Antibody Fv variants against the LOB domain of Arabidopsis thaliana LOB domain-containing protein 39

The antibody covered a mostly helical surface of the LOB domain, where aliphatic and aromatic side chains lay among polar and charged ones. All structures and binding effects described here, however plausible, were computed and not measured.

Target: MSCNGCRVLRKGCSETCILRPCLQWIESAESQGHATVFVAKFFGRAGLMSFISSVPELQRPALFQSLLFEACGRTVNPVNGAVGMLWTRNWHVCQAAVETVLRGGTL

Starting Fv: VH: QVQLQESGAGLVKPSETLSLTCGVAGGSIHLSVLSWIRQPPGKGLEWIGEIDFFGRTSYNPSLKSRVTISVDTSKSQFSLKLSSVTAADTAVYYCARIDILESGPPGFSYWGQGTLVTVSS VL: DIQMTQSPSILSASVGDRVTITCRASQSGNLIIAWYQQKPGKAPTLVIYDATNLHSGVPSRFSGTESGTEFTLTISSLQPDDFATYYCQQRYGFRLTFGQGTKLEIK

A model of the two together, with the target as the first chain:
Amino acid sequence: MSCNGCRVLRKGCSETCILRPCLQWIESAESQGHATVFVAKFFGRAGLMSFISSVPELQRPALFQSLLFEACGRTVNPVNGAVGMLWTRNWHVCQAAVETVLRGGTL
Amino acid sequence: QVQLQESGAGLVKPSETLSLTCGVAGGSIHLSVLSWIRQPPGKGLEWIGEIDFFGRTSYNPSLKSRVTISVDTSKSQFSLKLSSVTAADTAVYYCARIDILESGPPGFSYWGQGTLVTVSS
Amino acid sequence: DIQMTQSPSILSASVGDRVTITCRASQSGNLIIAWYQQKPGKAPTLVIYDATNLHSGVPSRFSGTESGTEFTLTISSLQPDDFATYYCQQRYGFRLTFGQGTKLEIK
């Protein structure tokens, strides 16, 4: 059974899928799909898979979360990105952007 | 639990490059900001610079021309290179980490034990 | 760059005393302040983040305040374990500086 990320990317996967572990911190199957589409659109599908394969399996959930936060941060604040929004006391704006993407909304 | 450990040569000759690596165990280098901070013997703390989880760096202006911080995500490591060293660069060098998923702007909650680097002929 | 002037440089006190260490920023703004404790031969440890928030595991006798460009660390009833050097640290955007340090020693 393809994971929710591979399903929305229209690719098959198995129990050895490198994307499936990346999504486990997201409880909703629908939100896992929304996050995957957004991150893949921002970094490219090839770019996303390259990021994931470049780190050990234990780091993949945190890596994916980092990609989601940065993609959202750069979308709402291209100059600062996610970390810059933290230092300018705008982390709540970055967090709200992430929540919007998880719900399937548009930034 | 996250643990940081500095490694590298403890003795560096003047005019050469100081090179250190910080290994991150028990957690991921993602979702963090990683810094190098030094302390000359008997003196205060001096921030050298930082790298965020996407590779963006910021450096202390007084050191910027000599500093490179980089990350190797496959090894869960980040590094410091400080070129053209003098005796003034003799210090204990610390790596430190901020986790960005904490509420409010966090501080450095994780530090390595520090490593002394001596610049001497 | 914003400078942090920390005072006093040396503070002599007895167990049970209330002590206050002050840092003053050279300019106002969106400053992010932290306080660190350092014992001889050891790495610093975080005490206070974002000016007033107690870091996990730090005793409640520690507190921080902010007023304009003046930031304080207070220990309400000094304990033997509290004799150490204390540093304030400010962040303004992507730049960060430490105060000069305050050595808190036994009278």
């Amino acid at each position: 059974m393809s994971c929710n990320g591979c399903r929305v990317l229209r690719k098959g996967c198995s129990e050895t899928c490198i994307l499936r572990p990346c999504l486990q911190w997201i409880e909703s199957a629908e939100s896992q799909g929304h996050a995957t589409v957004f991150v893949a659109k921002f970094f490219g599908r090839a770019g996303l898979m390259s990021f994931i394969s470049s780190v050990p399996e234990l780091q993949r959930p945190a890596l994916f979360q980092s990609l989601l936060f940065e993609a959202c941060g750069r979308t709402v604040n291209p100059v600062n990105g996610a970390v810059g929004m933290l230092w300018t006391r705008n982390w709540h704006v970055c967090q709200a952007a992430v929540e919007t993407v998880l719900r399937g909304g548009t930034l | 639990q996250v643990q940081l450990q500095e490694s590298g040569a403890g003795l560096v000759k003047p005019s050469e490059t100081l090179s250190l690596t910080c290994g991150v165990a028990g957690g991921s280098i993602h979702l963090s900001v990683l810094s190098w901070i030094r302390q000359p013997p008997g003196k205060g703390l001096e921030w050298i610079g930082e790298i965020d989880f996407f590779g963006r760096t910021s450096y202390n202006p007084s050191l910027k021309s000599r500093v490179t911080i980089s990350v190797d995500t496959s090894k869960s490591q980040f590094s410091l290179k400080l070129s053209s060293v003098t005796a003034a660069d003799t210090a204990v060098y610390y790596c430190a980490r901020i986790d960005i998923l904490e509420s409010g702007p966090p501080g450095f909650s994780y530090w390595g034990q520090g490593t002394l680097v001596t610049v001497s002929s | 760059d914003i400078q942090m002037t920390q005072s006093p440089s040396i503070l002599s006190a007895s167990v049970g005393d209330r002590v206050t260490i002050t840092c003053r920023a050279s300019q106002s703004g969106n400053l992010i302040i932290a306080w660190y404790q350092q014992k001889p031969g050891k790495a610093p440890t975080l005490v206070i983040y974002d000016a007033t928030n107690l870091h996990s595991g730090v005793p409640s006798r520690f507190s921080g305040t902010e007023s304009g460009t003046e930031f304080t660390l207070t220990i309400s009833s000094l304990q033997p374990d509290d004799f150490a050097t204390y540093y304030c640290q400010q962040r303004y955007g992507f730049r960060l500086t430490f105060g000069q340090g305050t050595k808190l020693e036994i009278k």

Numbering ran sequentially along each chain, not by an antibody scheme. At the start, CDR-H1 lay against target Ala62 and Ser66, CDR-H2 against target Glu70 and Val83, and CDR-H3 against target Phe69, Leu86 and Trp91. Both chains met at target Trp87. Each candidate was made from the best design so far, termed the parent.

1. The candidate combined heavy-chain H30F/G104S with light-chain R91F. In the parent, His30 (CDR-H1) rested on target Ala62 and Leu63, Gly104 (CDR-H3) grazed target Leu86, and Arg91 (CDR-L3) lay against target Trp87. The predicted effect on binding, judged against the parent, was neutral, and the parent was kept. Heavy-chain Phe30 additionally reached target Val55 and Gln59, and light-chain Phe91 stayed on target Trp87. Loss of the salt bridge between heavy-chain Arg56 and target Glu70 may have offset the wider packing.

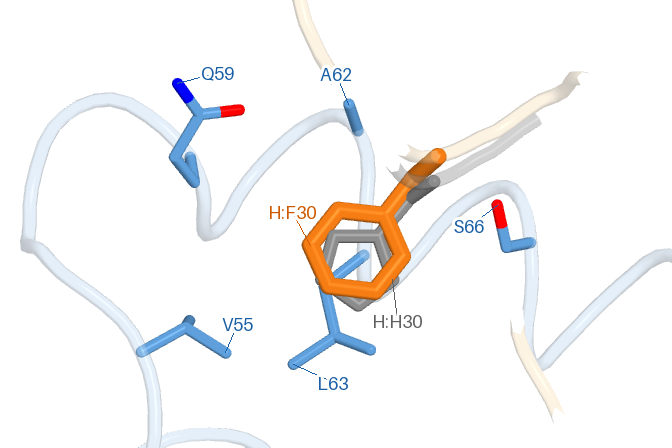
Heavy-chain H30F is shown with target Val55, Gln59, Ala62 and Leu63, with the old side chain gray, the new one orange and target residues blue. In every panel, a dashed line is a polar contact in that particular model; a bond that most other predictions lack is treated as absent in the text.

2. Heavy-chain F53L/R56H altered CDR-H2, where Phe53 contacted target Ser66 and Val83, and Arg56 paired with target Glu70 and hydrogen-bonded to the target Asn80 backbone. The computed effect was neutral, and neither replacement was retained. Heavy-chain Leu53 made only marginal contact, while His56 hydrogen-bonded to target Arg74. That bond, and removal of a positive charge near target Arg74, may have compensated for the lost interactions.

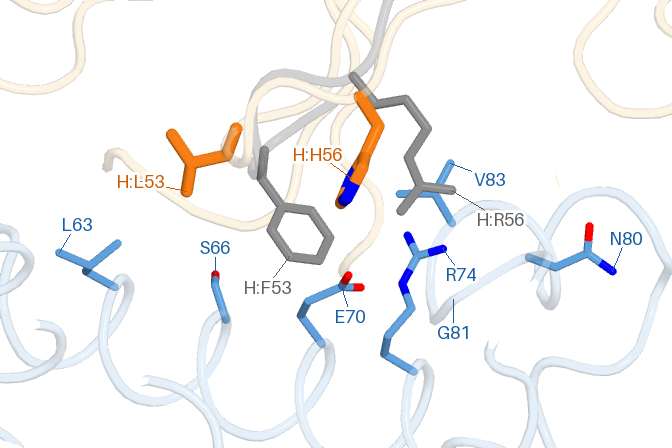
Heavy-chain F53L/R56H is shown with target Ser66, Glu70, Arg74, Asn80 and Val83.

3. Light-chain R91I/G93D replaced the CDR-L3 arginine lying on target Trp87 and a glycine that brushed the same residue. The pair was predicted to make the antibody a weaker binder and was dropped. Light-chain Ile91 still touched target Trp87, but Asp93 found no stable partner, and heavy-chain Arg56 lost its bonds to target Glu70 and Asn80. A branched aliphatic group may have suited the indole ring less well than arginine's flat guanidinium, although the aspartate could also have contributed.

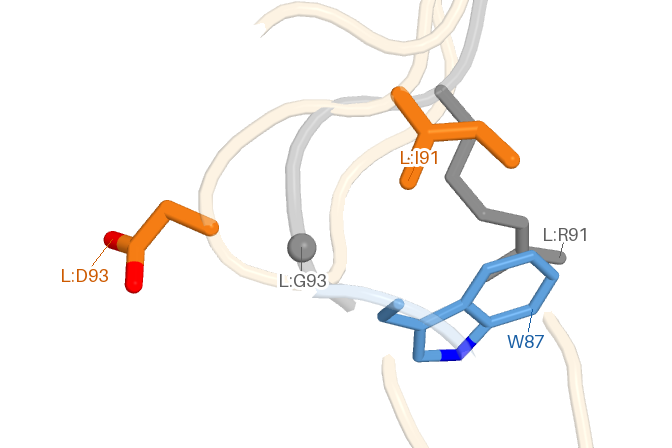
Light-chain R91I/G93D is shown with target Trp87.

4. Heavy-chain V33F/L101Y put aromatic rings in place of Val33 (CDR-H1), which touched target Trp87, and Leu101 (CDR-H3), which touched target Phe69. Predicted affinity fell sharply, and the parent stood. Heavy-chain Phe33 contacted target Val83 instead, and Tyr101 exchanged its packing for a hydrogen bond to target Gln65. The larger rings probably fitted poorly where compact hydrophobic side chains had sat.

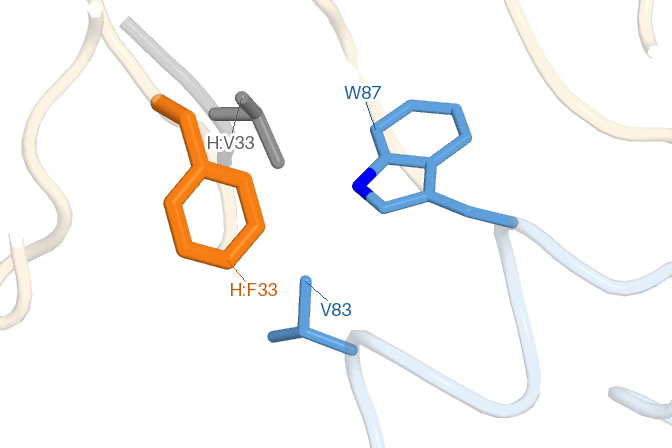
Heavy-chain V33F is shown with target Val83 and Trp87.

5. Heavy-chain F54M/P106R replaced Phe54 (CDR-H2), which lay among target Phe43, Phe51, Leu67, Glu70 and Arg74, and Pro106 (CDR-H3), which rested on target Leu86. The variant was expected to bind better and became the parent. Heavy-chain Met54 kept target Phe43, Leu67 and Glu70, Arg106 only skimmed target Trp87, and light-chain Phe94 gained target Val83. Flexible methionine may have settled more easily into this largely hydrophobic patch, but the contacts did not clearly explain the gain, and neither replacement was tested alone.

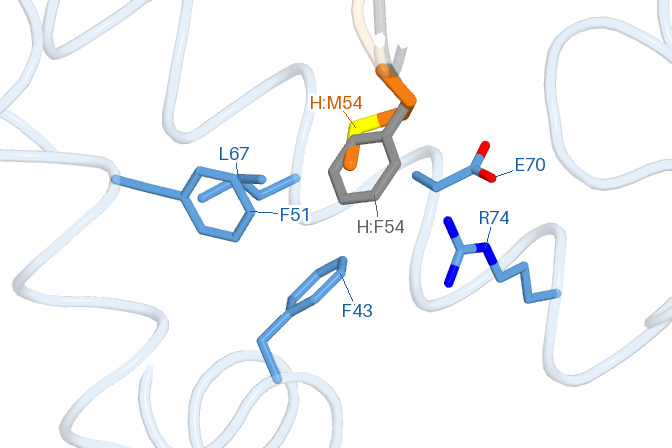
Heavy-chain F54M is shown with target Phe43, Phe51, Leu67, Glu70 and Arg74.

6. Heavy-chain H30A was combined with light-chain R91Q/G93T. The histidine had contacted target Ala62 and Leu63, while the arginine covered target Trp87 and the glycine lay at its edge. Against the parent, the modelled effect was a reduction in binding, and the candidate was set aside. The alanine and glutamine kept their predecessors' partners, and light-chain Thr93 formed a backbone-to-backbone hydrogen bond with target Trp87. However, heavy-chain Ile100 left target Trp91, and light-chain Asn30 lost its bond to target Arg89. These losses, or thinner coverage by the smaller side chains, may have outweighed the new bond.

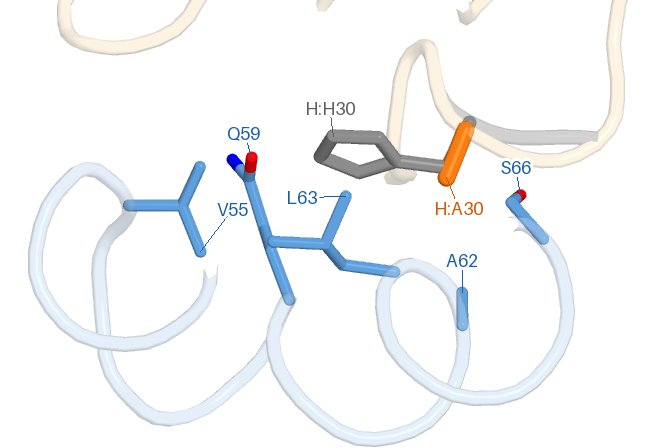
Heavy-chain H30A is shown with target Gln59, Ala62 and Leu63.

7. Heavy-chain L31N accompanied light-chain N30Q. The CDR-H1 leucine had lain along target Ala62, Gln65 and Ser66, bonding to the last through its backbone, and the CDR-L1 asparagine had hydrogen-bonded to target Arg89. The predicted effect was slightly negative, so the parent remained. Light-chain Gln30 bonded to the target Thr88 backbone instead, whereas heavy-chain Asn31 scarcely reached the target. Loss of the leucine's close fit along the helix was a plausible cause.

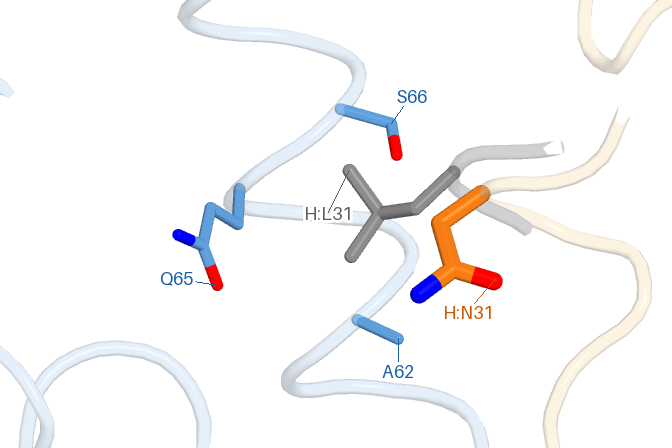
Heavy-chain L31N is shown with target Ala62, Gln65 and Ser66.

8. Heavy-chain R56N/L101N and light-chain R91L replaced residues that contacted, respectively, the target's Asn80 backbone, Phe69 and Trp87. They were predicted to render the antibody a far weaker binder and were discarded. Heavy-chain Asn56 merely brushed target Glu70 and Arg74, and Asn101 left target Phe69, although light-chain Leu91 stayed on target Trp87. The short, polar asparagines probably supplied neither arginine's reach nor leucine's hydrophobic surface. As in candidate 4, a large decline coincided with heavy-chain position 101 leaving target Phe69.

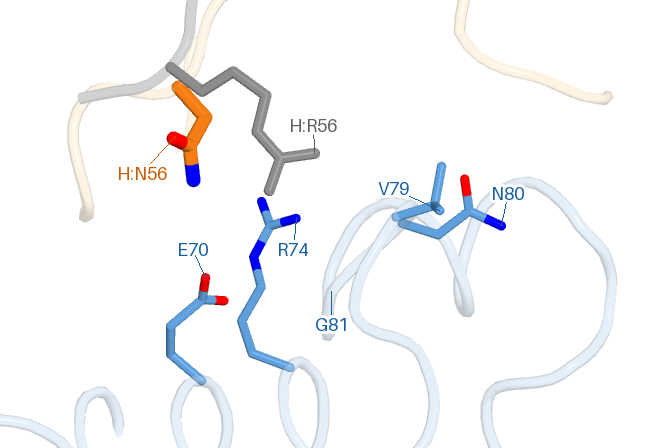
Heavy-chain R56N is shown with target Glu70, Arg74 and Asn80.

9. Heavy-chain E102S/P105R changed CDR-H3, where Glu102 had no persistent contact and Pro105 touched target Trp87. Computed affinity stayed about level, and the parent was kept. Neither new residue engaged the target. Heavy-chain Arg106 gained packing and a hydrogen bond at target Leu86, perhaps balanced by losses that included the salt bridge from light-chain Asp50 to target Arg89.

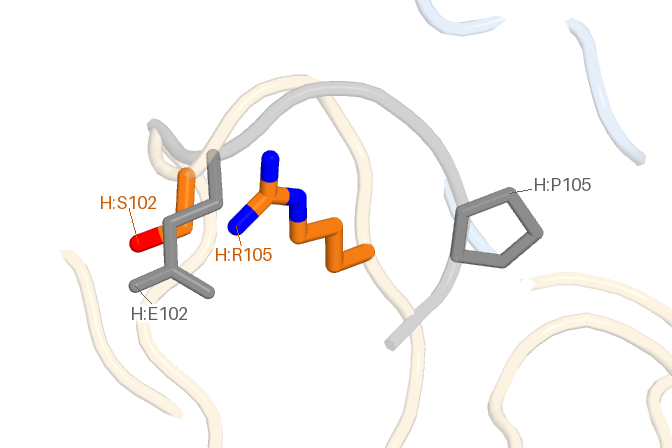
Heavy-chain E102S/P105R is shown with the old binder laid onto the new pose and no target residue near enough to draw.

10. In heavy-chain H30F/L34H/P105R, the outgoing histidine had contacted target Ala62 and Leu63, the proline had touched target Trp87, and the CDR-H1 leucine had no stable target partner. The variant was predicted to bind slightly better and became the parent. Heavy-chain Phe30 spread across target Val55, Gln59, Ala62, Leu63 and Ser66, and Arg106 again engaged target Leu86. Heavy-chain His34 and Arg105 made no lasting contact. The broader nonpolar ring may have helped, but H30F was also present in the neutral candidate 1, and an indirect effect of L34H could not be excluded.

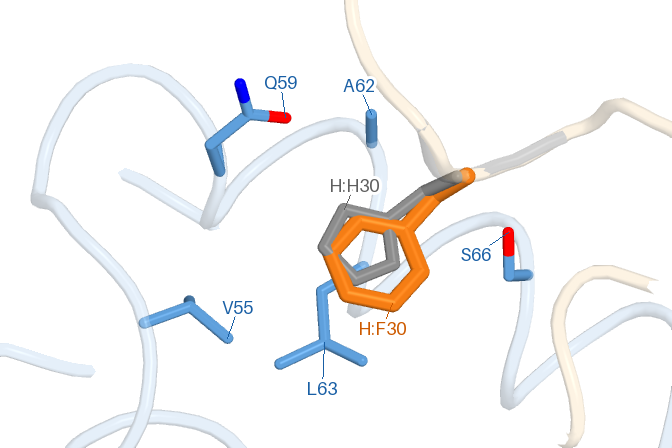
Heavy-chain H30F is shown with target Val55, Gln59, Ala62, Leu63 and Ser66.

11. Heavy-chain E102S and light-chain H55Y (CDR-L2) replaced residues that lacked persistent target contacts. Relative to the parent, the computed effect was neutral, and neither was carried forward. The serine and tyrosine likewise stayed clear of the target, which probably accounted for the lack of change.

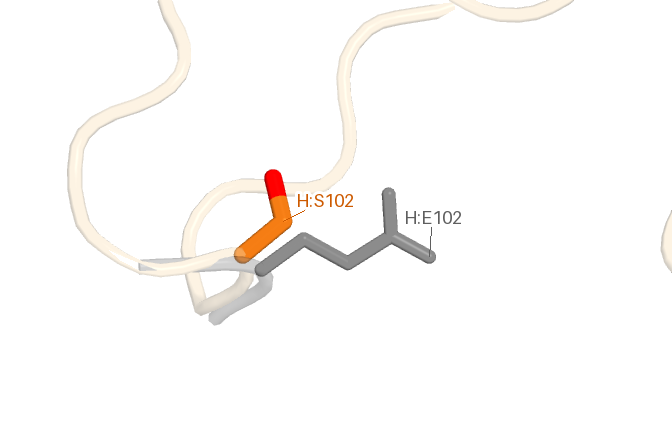
Heavy-chain E102S is shown, with no target residue close enough to draw.

12. Heavy-chain E102S/G104S replaced the same unengaged glutamate and a CDR-H3 glycine that grazed target Leu86 and Trp91. The predicted effect was slightly positive, and this candidate became the parent. Neither serine held a target contact, but heavy-chain Arg105 now lay on target Leu86 and Trp91, and light-chain Asp50 regained its salt bridge with target Arg89. The benefit was probably indirect, through loop conformation, and may have depended on context, since each replacement had also appeared in a neutral candidate.

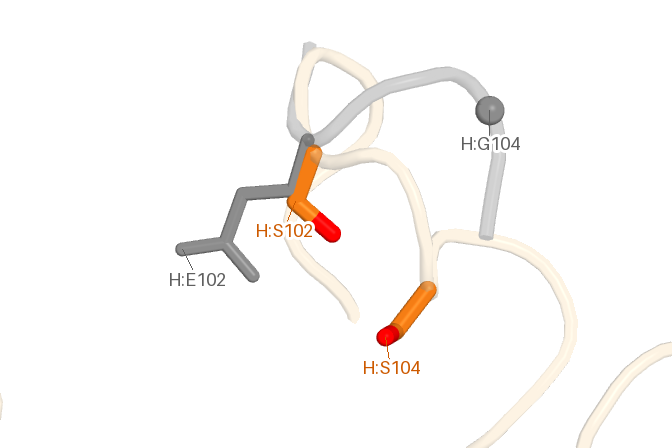
Heavy-chain E102S/G104S is shown with the old binder superposed on the new pose and no target residue near enough to draw.

13. Heavy-chain F30H/R106S removed the phenyl ring covering target Val55, Gln59, Ala62 and Leu63, and the arginine that touched target Leu86 and bonded to its backbone. The antibody was predicted to remain about equally potent at binding, and the parent was retained. Heavy-chain His30 kept most of the packing and hydrogen-bonded to target Gln59, while Ser106 was disengaged. The arginine had sat near target Arg89, so relief of charge repulsion may have offset its lost contacts.

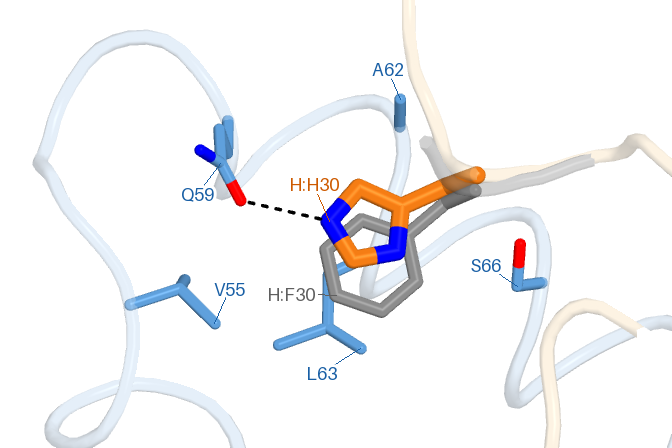
Heavy-chain F30H is shown with target Val55, Gln59, Ala62 and Leu63.

14. Heavy-chain R105P/R106H replaced adjacent CDR-H3 arginines on target Leu86, the first of which also reached target Trp91. Modelled affinity was essentially flat, and the parent stood. Heavy-chain Pro105 kept target Leu86, while His106 preserved the packing and hydrogen bond there and added target Trp87. This part of the target apparently did not require arginine at either position.

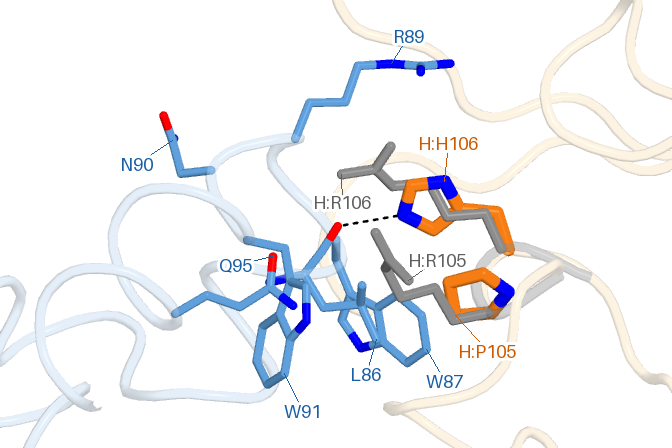
Heavy-chain R105P/R106H is shown with target Leu86, Trp87, Arg89 and Trp91.

15. Heavy-chain I100M/L101V was combined with light-chain R91S. The CDR-H3 isoleucine had contacted target Leu86 and Trp91, the leucine target Phe69, and the arginine target Trp87. The variant was expected to bind worse and was not kept. Each new residue retained those partners, and heavy-chain Met100 added target Val83 and a backbone hydrogen bond to target Trp91, but heavy-chain Val33 lost target Trp87. The smaller valine and serine may have covered their aromatic partners less completely.

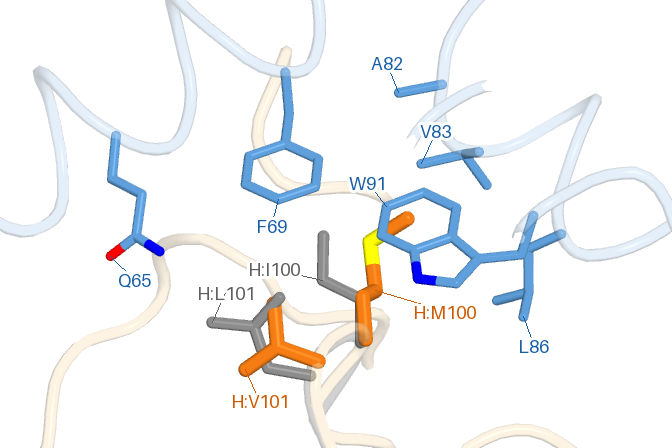
Heavy-chain I100M/L101V is shown with target Phe69, Val83, Leu86 and Trp91.

The best design overall was candidate 12, carrying heavy-chain H30F/L34H/F54M/E102S/G104S/P105R/P106R and an unchanged light chain. It was predicted to bind far better than the starting Fv, with a confidently modelled interface.

Final Fv: VH: QVQLQESGAGLVKPSETLSLTCGVAGGSIFLSVHSWIRQPPGKGLEWIGEIDFMGRTSYNPSLKSRVTISVDTSKSQFSLKLSSVTAADTAVYYCARIDILSSSRRGFSYWGQGTLVTVSS VL: DIQMTQSPSILSASVGDRVTITCRASQSGNLIIAWYQQKPGKAPTLVIYDATNLHSGVPSRFSGTESGTEFTLTISSLQPDDFATYYCQQRYGFRLTFGQGTKLEIK

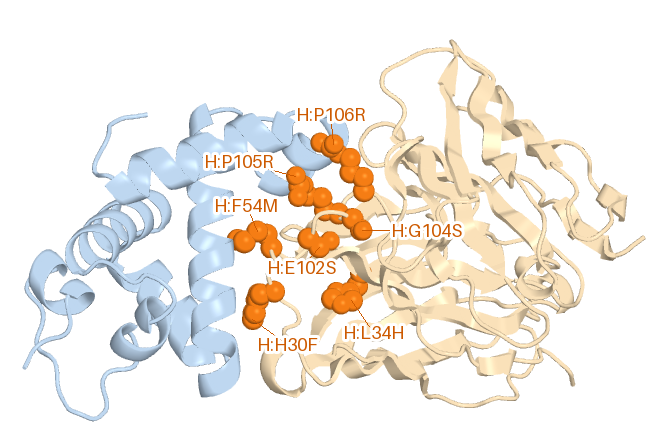
The whole final complex is shown with the target pale blue, the binder pale orange and side chains that differ from the start as orange spheres.

Overall, the predictions favored close coverage of the target's hydrophobic side chains. Target Trp87 was surrounded by heavy-chain Val33 and Ile98 and light-chain Ile32, Arg91 and Phe94. Heavy-chain Ile100 covered target Leu86 and Trp91, and heavy-chain Leu101 covered target Phe69. Elsewhere on the heavy chain, the favored designs had a ring at position 30, leucine at 31 and methionine at 54. Salt bridges from heavy-chain Arg56 to target Glu70 and light-chain Asp50 to target Arg89 supplemented this packing, although each could be lost in a neutral candidate. Heavy-chain positions 102 and 104 to 106 tolerated varied side chains.

Because replacements always came in groups, preferences at single positions remained inferences. With that limit, the predictions favored a large side chain with a flat end, arginine or phenylalanine, at light-chain position 91, over isoleucine, leucine, glutamine or serine. On the heavy chain, they disfavored bulky aromatics at positions 33 and 101, asparagine at 31, 56 and 101, and smaller side chains at 30 and 101. New hydrogen bonds generally did not make up for lost hydrophobic packing in predicted binding.